An arginine on a helix of uL29, a large ribosomal subunit protein from Chlamydiota, is the most distinctive residue of this site: three side chains of the starting antibody Fv gather around it. Nothing here is measured, as all structures and outcomes are computed predictions.

Target: MARAKKKQEEKDQSIDELRAAAAALDREIFQLRNELSMQKKLEKPHLLKVKRKEKARVLTTITLKQKGVA

Starting Fv: VH: EVQLVESGGGLVQPGGSLRLSCAASGFTITYAYLHWVRQAPGKGLEWVASILPVIGSTYYADSVKGRFTISADTSKNTAYLQMNSLRAEDTAVYYCARLVPHGGGASPLLLYYWGQGTLVTVSS VL: DIQMTQSPSSLSASVGDRVTITCRASQSIGNFLAWYQQKPGKAPKLLIYSASSLESGVPSRFSGSRSGTDFTLTISSLQPEDFATYYCQQDYITPATFGQGTKVEIK

Structure prediction before any mutation:
Amino acid sequence: MARAKKKQEEKDQSIDELRAAAAALDREIFQLRNELSMQKKLEKPHLLKVKRKEKARVLTTITLKQKGVA
Amino acid sequence: EVQLVESGGGLVQPGGSLRLSCAASGFTITYAYLHWVRQAPGKGLEWVASILPVIGSTYYADSVKGRFTISADTSKNTAYLQMNSLRAEDTAVYYCARLVPHGGGASPLLLYYWGQGTLVTVSS
Amino acid sequence: DIQMTQSPSSLSASVGDRVTITCRASQSIGNFLAWYQQKPGKAPKLLIYSASSLESGVPSRFSGSRSGTDFTLTISSLQPEDFATYYCQQDYITPATFGQGTKVEIK
């Protein structure tokens, strides 16, 4: 009982941190898209793809952690 | 309880190298967003580097890029900052900090948990 | 990078005074601004998040507000334990950047 409840609390905290990381990546992606729209180019052209890939990895990790308890 | 303990600070000559450690307890660093933040004596706070170990993402301030490397050993629950080509302006207390969301989803990323800091002095 | 310009760099005040510290962002950051308190020899402590939300356990004499890209930390009635250095920080995008700090000293 106590061990299972503590493990659930740790999982919930990790998922919250990963969600916040994904939200931060969304803001960075938004900023890069604004730069591209306004300037018709990016100073670091590959960053948009890299940030999108990182976000996808974070979201996959959230899903895997949720399923690991079910 | 969550704790972060920095170690590895000391006196080093310009051009030298030093490795800082951040030993974590009370949580697993694999899924945590960890940061190094430094503070030069009598000066303000400056973000240095970040890592999200589970996906291997690392980020660096321009002032340290190419000279510092952040890493993590999840088996030891410890993050590291390898500092090479040290300069006098790198003299600072180095803090390890963990981001904690407030309010869910698109919550701000807040530096709620901080270590005690470790002093790095770069001097001839 | 988003630059945070904090003012004043220091101020002297007496217990009971109303203290106001300001921070300006170099671009729009919405409400993604935090305020930290730091005492000598200690790590910073979170006071305010999301521009105006008070962190748990922080006294209600602390408050934060936003007008566009200008942010304000107010201490309504300064207490002896409030003599410290205060920092703003944007948490909108990486790299997270800090203001230069404001040292609040006893008069």

Antibody residues carry HC or LC for heavy or light chain, numbered sequentially along each; unprefixed residues are the target's. Initially, LC F32, LC Y92 and LC I93 surround that arginine, R27, and LC T94 hydrogen-bonds to E28. HC R98 forms a salt bridge with E17, HC S57 and HC Y59 hydrogen-bond to E54, and HC Y31 lies across S14, L18, T61 and K65.

HC L99A with HC L109F brings a predicted gain in complex formation. HC 99 only grazes E17 either way, while the phenylalanine brushes A24 where leucine had no steady contact. LC T94 gains a backbone hydrogen bond to E28, and HC Y31 leaves S14. These small shifts single out neither swap, and both enter the current lead.

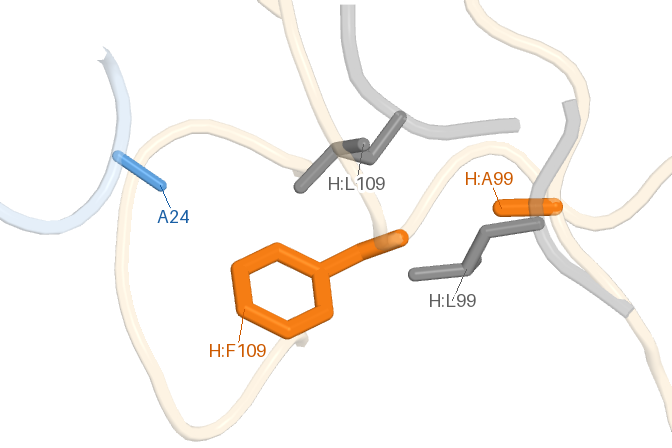
HC L109F and HC L99A with target A24, the old binder overlaid on the new pose, with old side chains gray, new ones orange and target residues blue. Here and below, any dashes link polar atoms that lie close in one sampled model; the text goes by what most predictions agree on, which may be fewer bonds.

HC Y31G with HC F109M is a predicted regression from the current lead. The tyrosine rests on L18, T61 and K65 and hydrogen-bonds to the A70 backbone, whereas glycine merely skims S14 and E17. Methionine loses the light touch on A24. Removing the broad tyrosine ring is probably the greater cost.

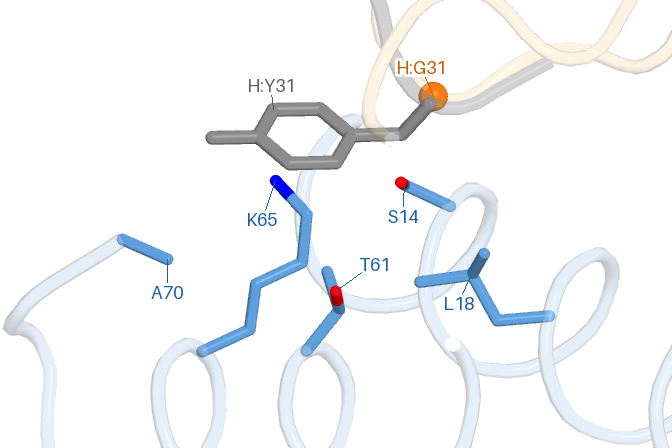
HC Y31G with target S14, L18, T61, K65 and A70.

With HC A99G, HC S107G and LC Y92R, predicted affinity declines. The glycines shed faint contacts with E17 and A20, and the arginine keeps the hold on R27 but loses Q31. A positive charge beside R27, or a floppier loop, could be responsible.

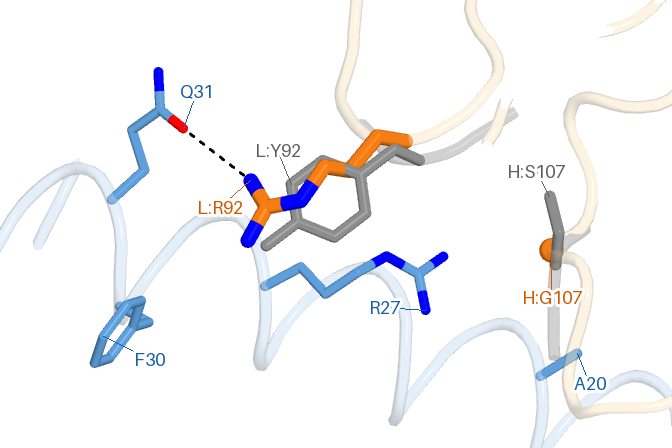
LC Y92R and HC S107G with target A20, R27, F30 and Q31.

The variant with HC S57D, HC G105D and LC Y92F is modelled as a far weaker binder. It has no reliable pose, so its contacts are unknown. Aspartate would put a negative charge where HC S57 hydrogen-bonds to the acidic E54, a plausible but unisolated cause.

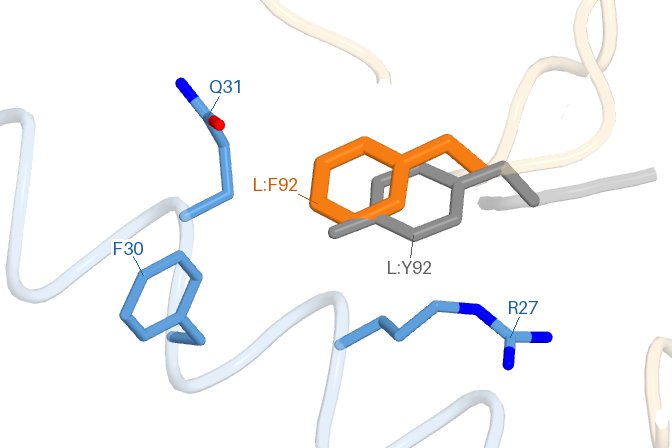
LC Y92F with target R27, F30 and Q31.

I'd call HC I55Y, HC Y59N and LC Y92E together a heavy loser for predicted binding. New hydrogen bonds form to T61, K51 and Q31 respectively, but HC positions 55, 57 and 59 all let go of E54, and HC V54 leaves T61. Although HC Y33 picks up E54, the new polar contacts seem a poor substitute for the original fit.

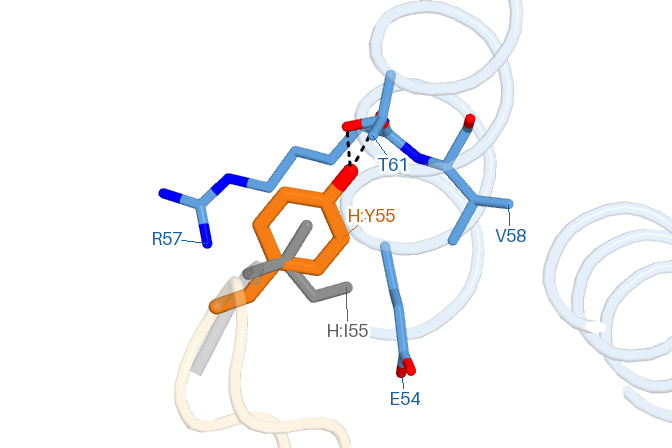
HC I55Y with target E54, R57, V58 and T61.

For HC P101L, HC G105M and HC P108Y, the computed consequence is a loss in complex formation. Leucine retains D16 and E17, and methionine hardly reaches A20. HC P108 covers A20, A21 and A24, but tyrosine keeps only A24, suggesting that this flat alanine patch suits a compact ring.

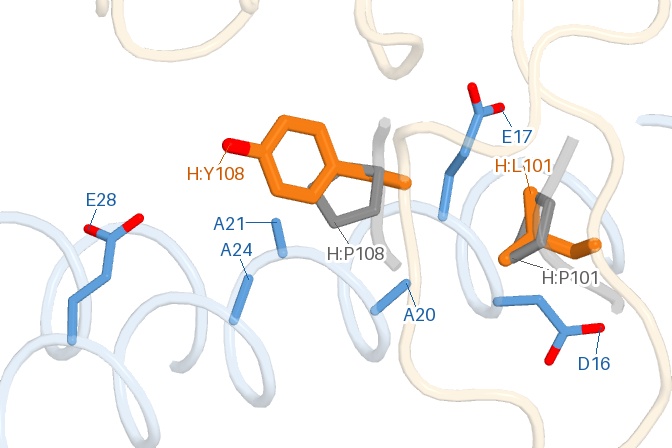
HC P108Y and HC P101L with target D16, E17, A20, A21 and A24.

HC R98V with LC I93P is a large predicted regression, leaving no trustworthy pose. Valine cannot replace the salt bridge to E17, and proline may distort the loop where isoleucine lies against R27 and E28. Either could account for the result.

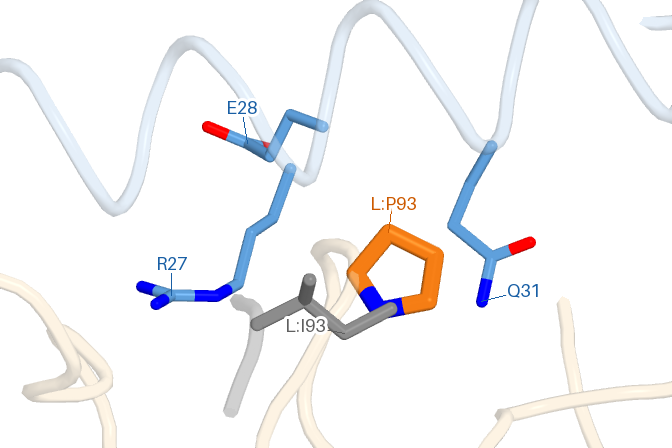
LC I93P with target R27, E28 and Q31.

With HC A32H, HC A106E and LC Y92E, predicted affinity stays about level, and the current lead stands. Histidine turns a faint E17 contact into a hydrogen bond and reaches S14. Both glutamates preserve backbone hydrogen bonds to R27, but the tyrosine's packing on R27 and Q31 goes. Gains and losses may cancel.

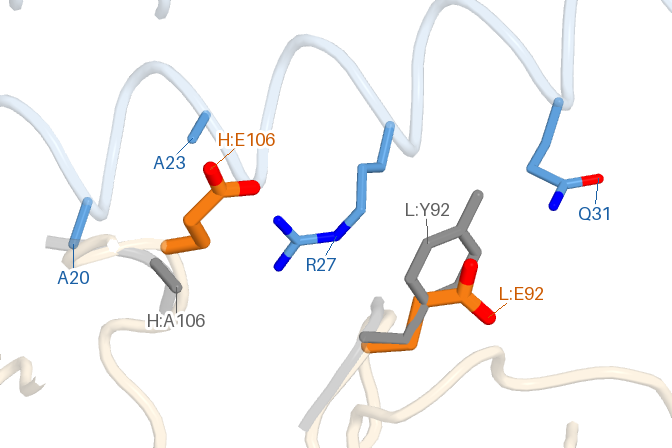
HC A106E and LC Y92E with target A20, A23, R27 and Q31.

The variant with HC Y59Q and LC D91T is modelled as a stronger binder and becomes the current lead. Glutamine gives up the hydrogen bond to E54 and only skirts that residue and K51, while LC 91 stays marginal to R27. HC Y31 regains S14, and LC T94 trades a hydrogen bond to E28 for packing. The contacts do not readily explain the gain.

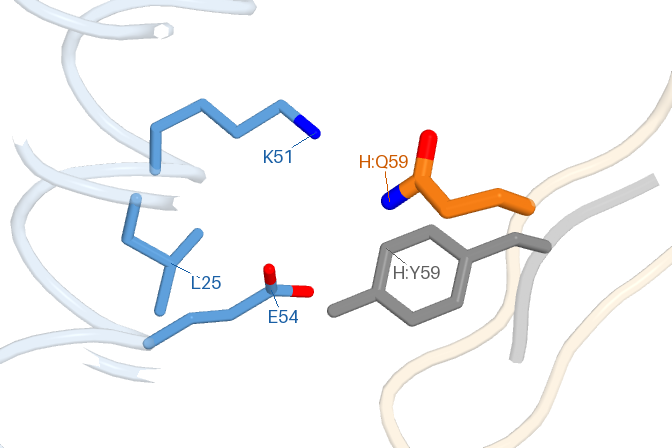
HC Y59Q with target L25, K51 and E54.

I'd call HC Y31R with LC Y92I a loser by a wide margin for predicted binding. No dependable pose emerges. The pair removes one ring from S14, T61 and K65 and another from R27, and the incoming arginine might also be repelled by K65.

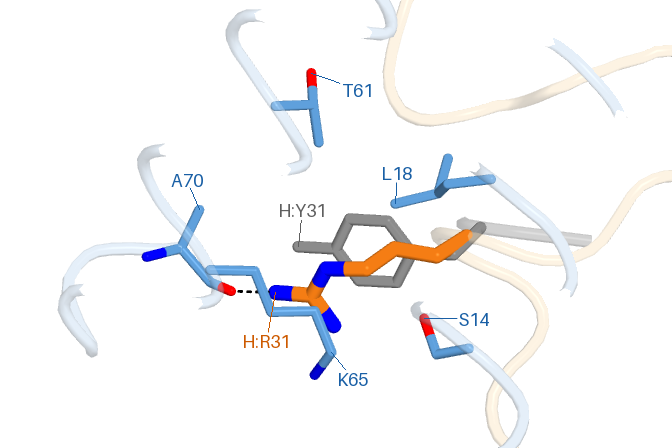
HC Y31R with target S14, L18, T61, K65 and A70.

HC Q59H with HC P101N makes essentially no difference to computed complex formation, and neither is kept. Histidine hydrogen-bonds to E54 as HC S57 stops doing so. Asparagine hydrogen-bonds to D16 and, through a backbone contact, to E17, where proline simply packed. Such bonds may only repay the cost of displacing water.

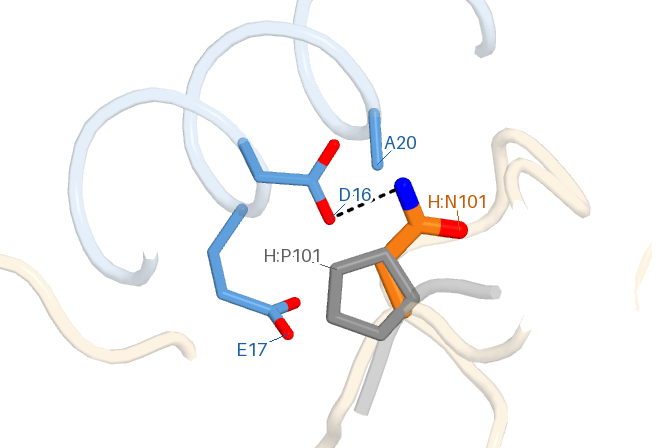
HC P101N with target D16, E17 and A20.

HC Q59E with HC A106I gives no real predicted change from the current lead, which stays. Glutamate forms a salt bridge with K51 but sits near E28 and E54, so repulsion may offset attraction. Isoleucine rests on A20 just as alanine does.

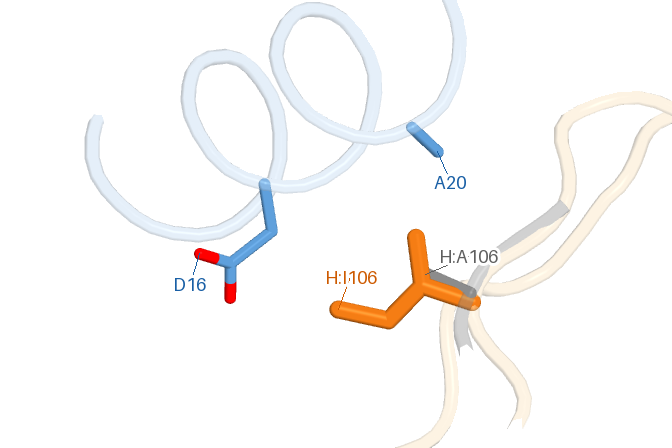
HC A106I with target D16 and A20.

With HC P108F and LC F32D, expected affinity falls. The new phenylalanine misses A21, and aspartate replaces aromatic packing on R27 with a salt bridge. HC F109 also loses A24, and LC T94 loses E28. The charge pair apparently cannot make up for the lost packing.

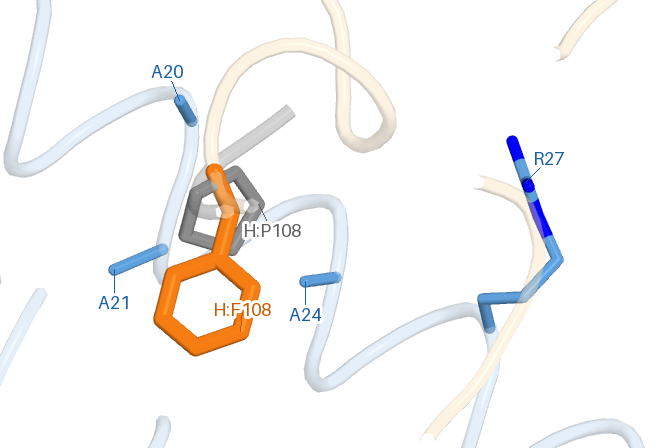
HC P108F with target A20, A21, A24 and R27.

The variant with HC S57T, HC Q59Y and LC Y92N is predicted to bind far more weakly. Threonine touches E54 without serine's hydrogen bond, although the restored tyrosine supplies one. Asparagine exchanges packing on R27 for another hydrogen bond. HC I55 and LC T94 stop packing against E54 and E28 respectively, so a looser fit in both chains may be to blame.

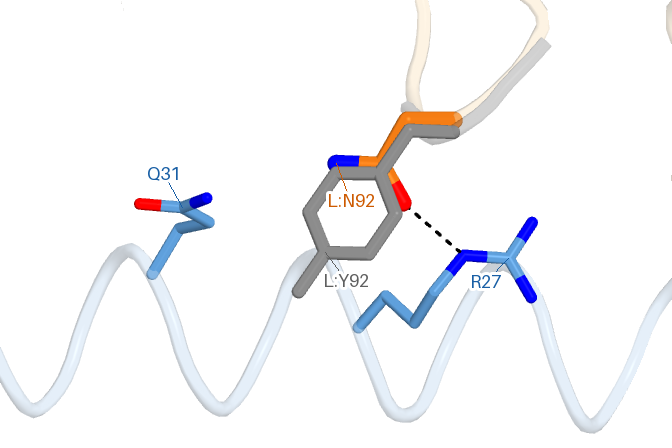
LC Y92N with target R27 and Q31.

I'd call HC A32G, HC L110G and LC T94R together a winner for predicted binding, and all three are kept. Arginine retains threonine's packing and backbone hydrogen bond with E28 and adds a salt bridge, despite the like charge of K51 nearby. LC T91 gains a backbone hydrogen bond to R27, HC Y31 takes over L18 from HC L52, and HC P108 leaves A21. The salt bridge is a tempting explanation, but the glycines, which add no contacts, could help by reshaping their loops.

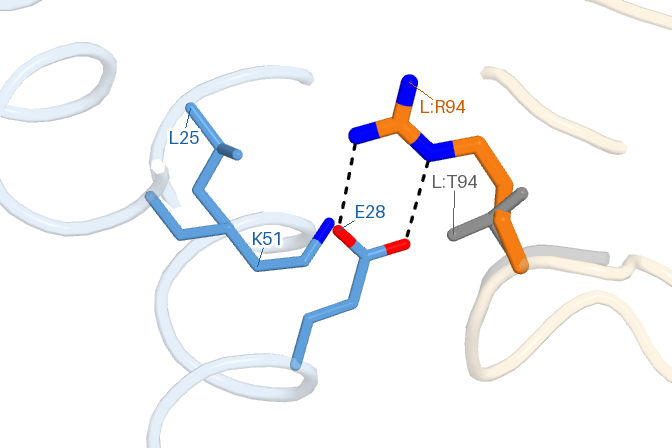
LC T94R with target L25, E28 and K51.

This variant is the best overall, predicted to bind far better than the start. It carries HC A32G, HC Y59Q, HC L99A, HC L109F, HC L110G, LC D91T and LC T94R.

Final Fv: VH: EVQLVESGGGLVQPGGSLRLSCAASGFTITYGYLHWVRQAPGKGLEWVASILPVIGSTQYADSVKGRFTISADTSKNTAYLQMNSLRAEDTAVYYCARAVPHGGGASPFGLYYWGQGTLVTVSS VL: DIQMTQSPSSLSASVGDRVTITCRASQSIGNFLAWYQQKPGKAPKLLIYSASSLESGVPSRFSGSRSGTDFTLTISSLQPEDFATYYCQQTYIRPATFGQGTKVEIK

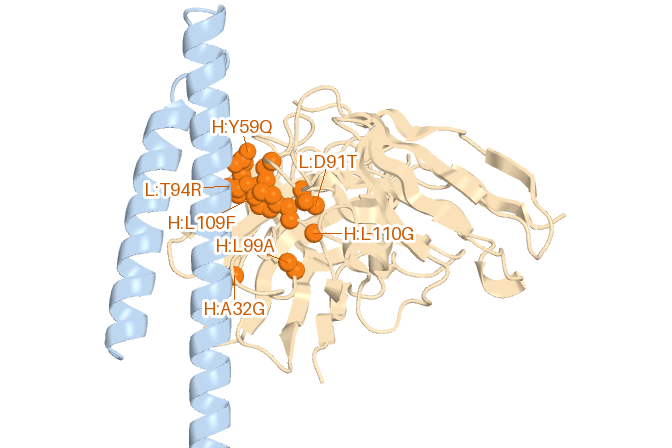
The whole final complex, with the target pale blue, the binder pale orange and side chains that differ from the start as orange spheres.

The predictions favor close packing along the helices, with complementary partners for three target glutamates: arginine at HC 98 for E17, arginine at LC 94 for E28, and a small hydrogen-bond donor, serine, at HC 57 for E54. For packing, they favor tyrosine at HC 31 across L18, T61 and K65, isoleucine at HC 55 against E54 and R57, and HC P108 with HC F109 over the alanine patch. Around R27 they favor backbone hydrogen bonds and the nonpolar surfaces of LC F32, LC Y92 and LC I93, although glutamate at LC 92 is tolerated in one combination. HC 59 accepts several polar side chains, with glutamine ultimately hydrogen-bonding to K51.

Because every swap comes with others, these preferences remain inferences. The predictions argue against removing the HC 31 ring or the E17 salt bridge, and against an acid at HC 57, bulky aromatics at HC 55 or HC 108, or proline at LC 93. They also discourage giving up established packing merely to add a polar contact.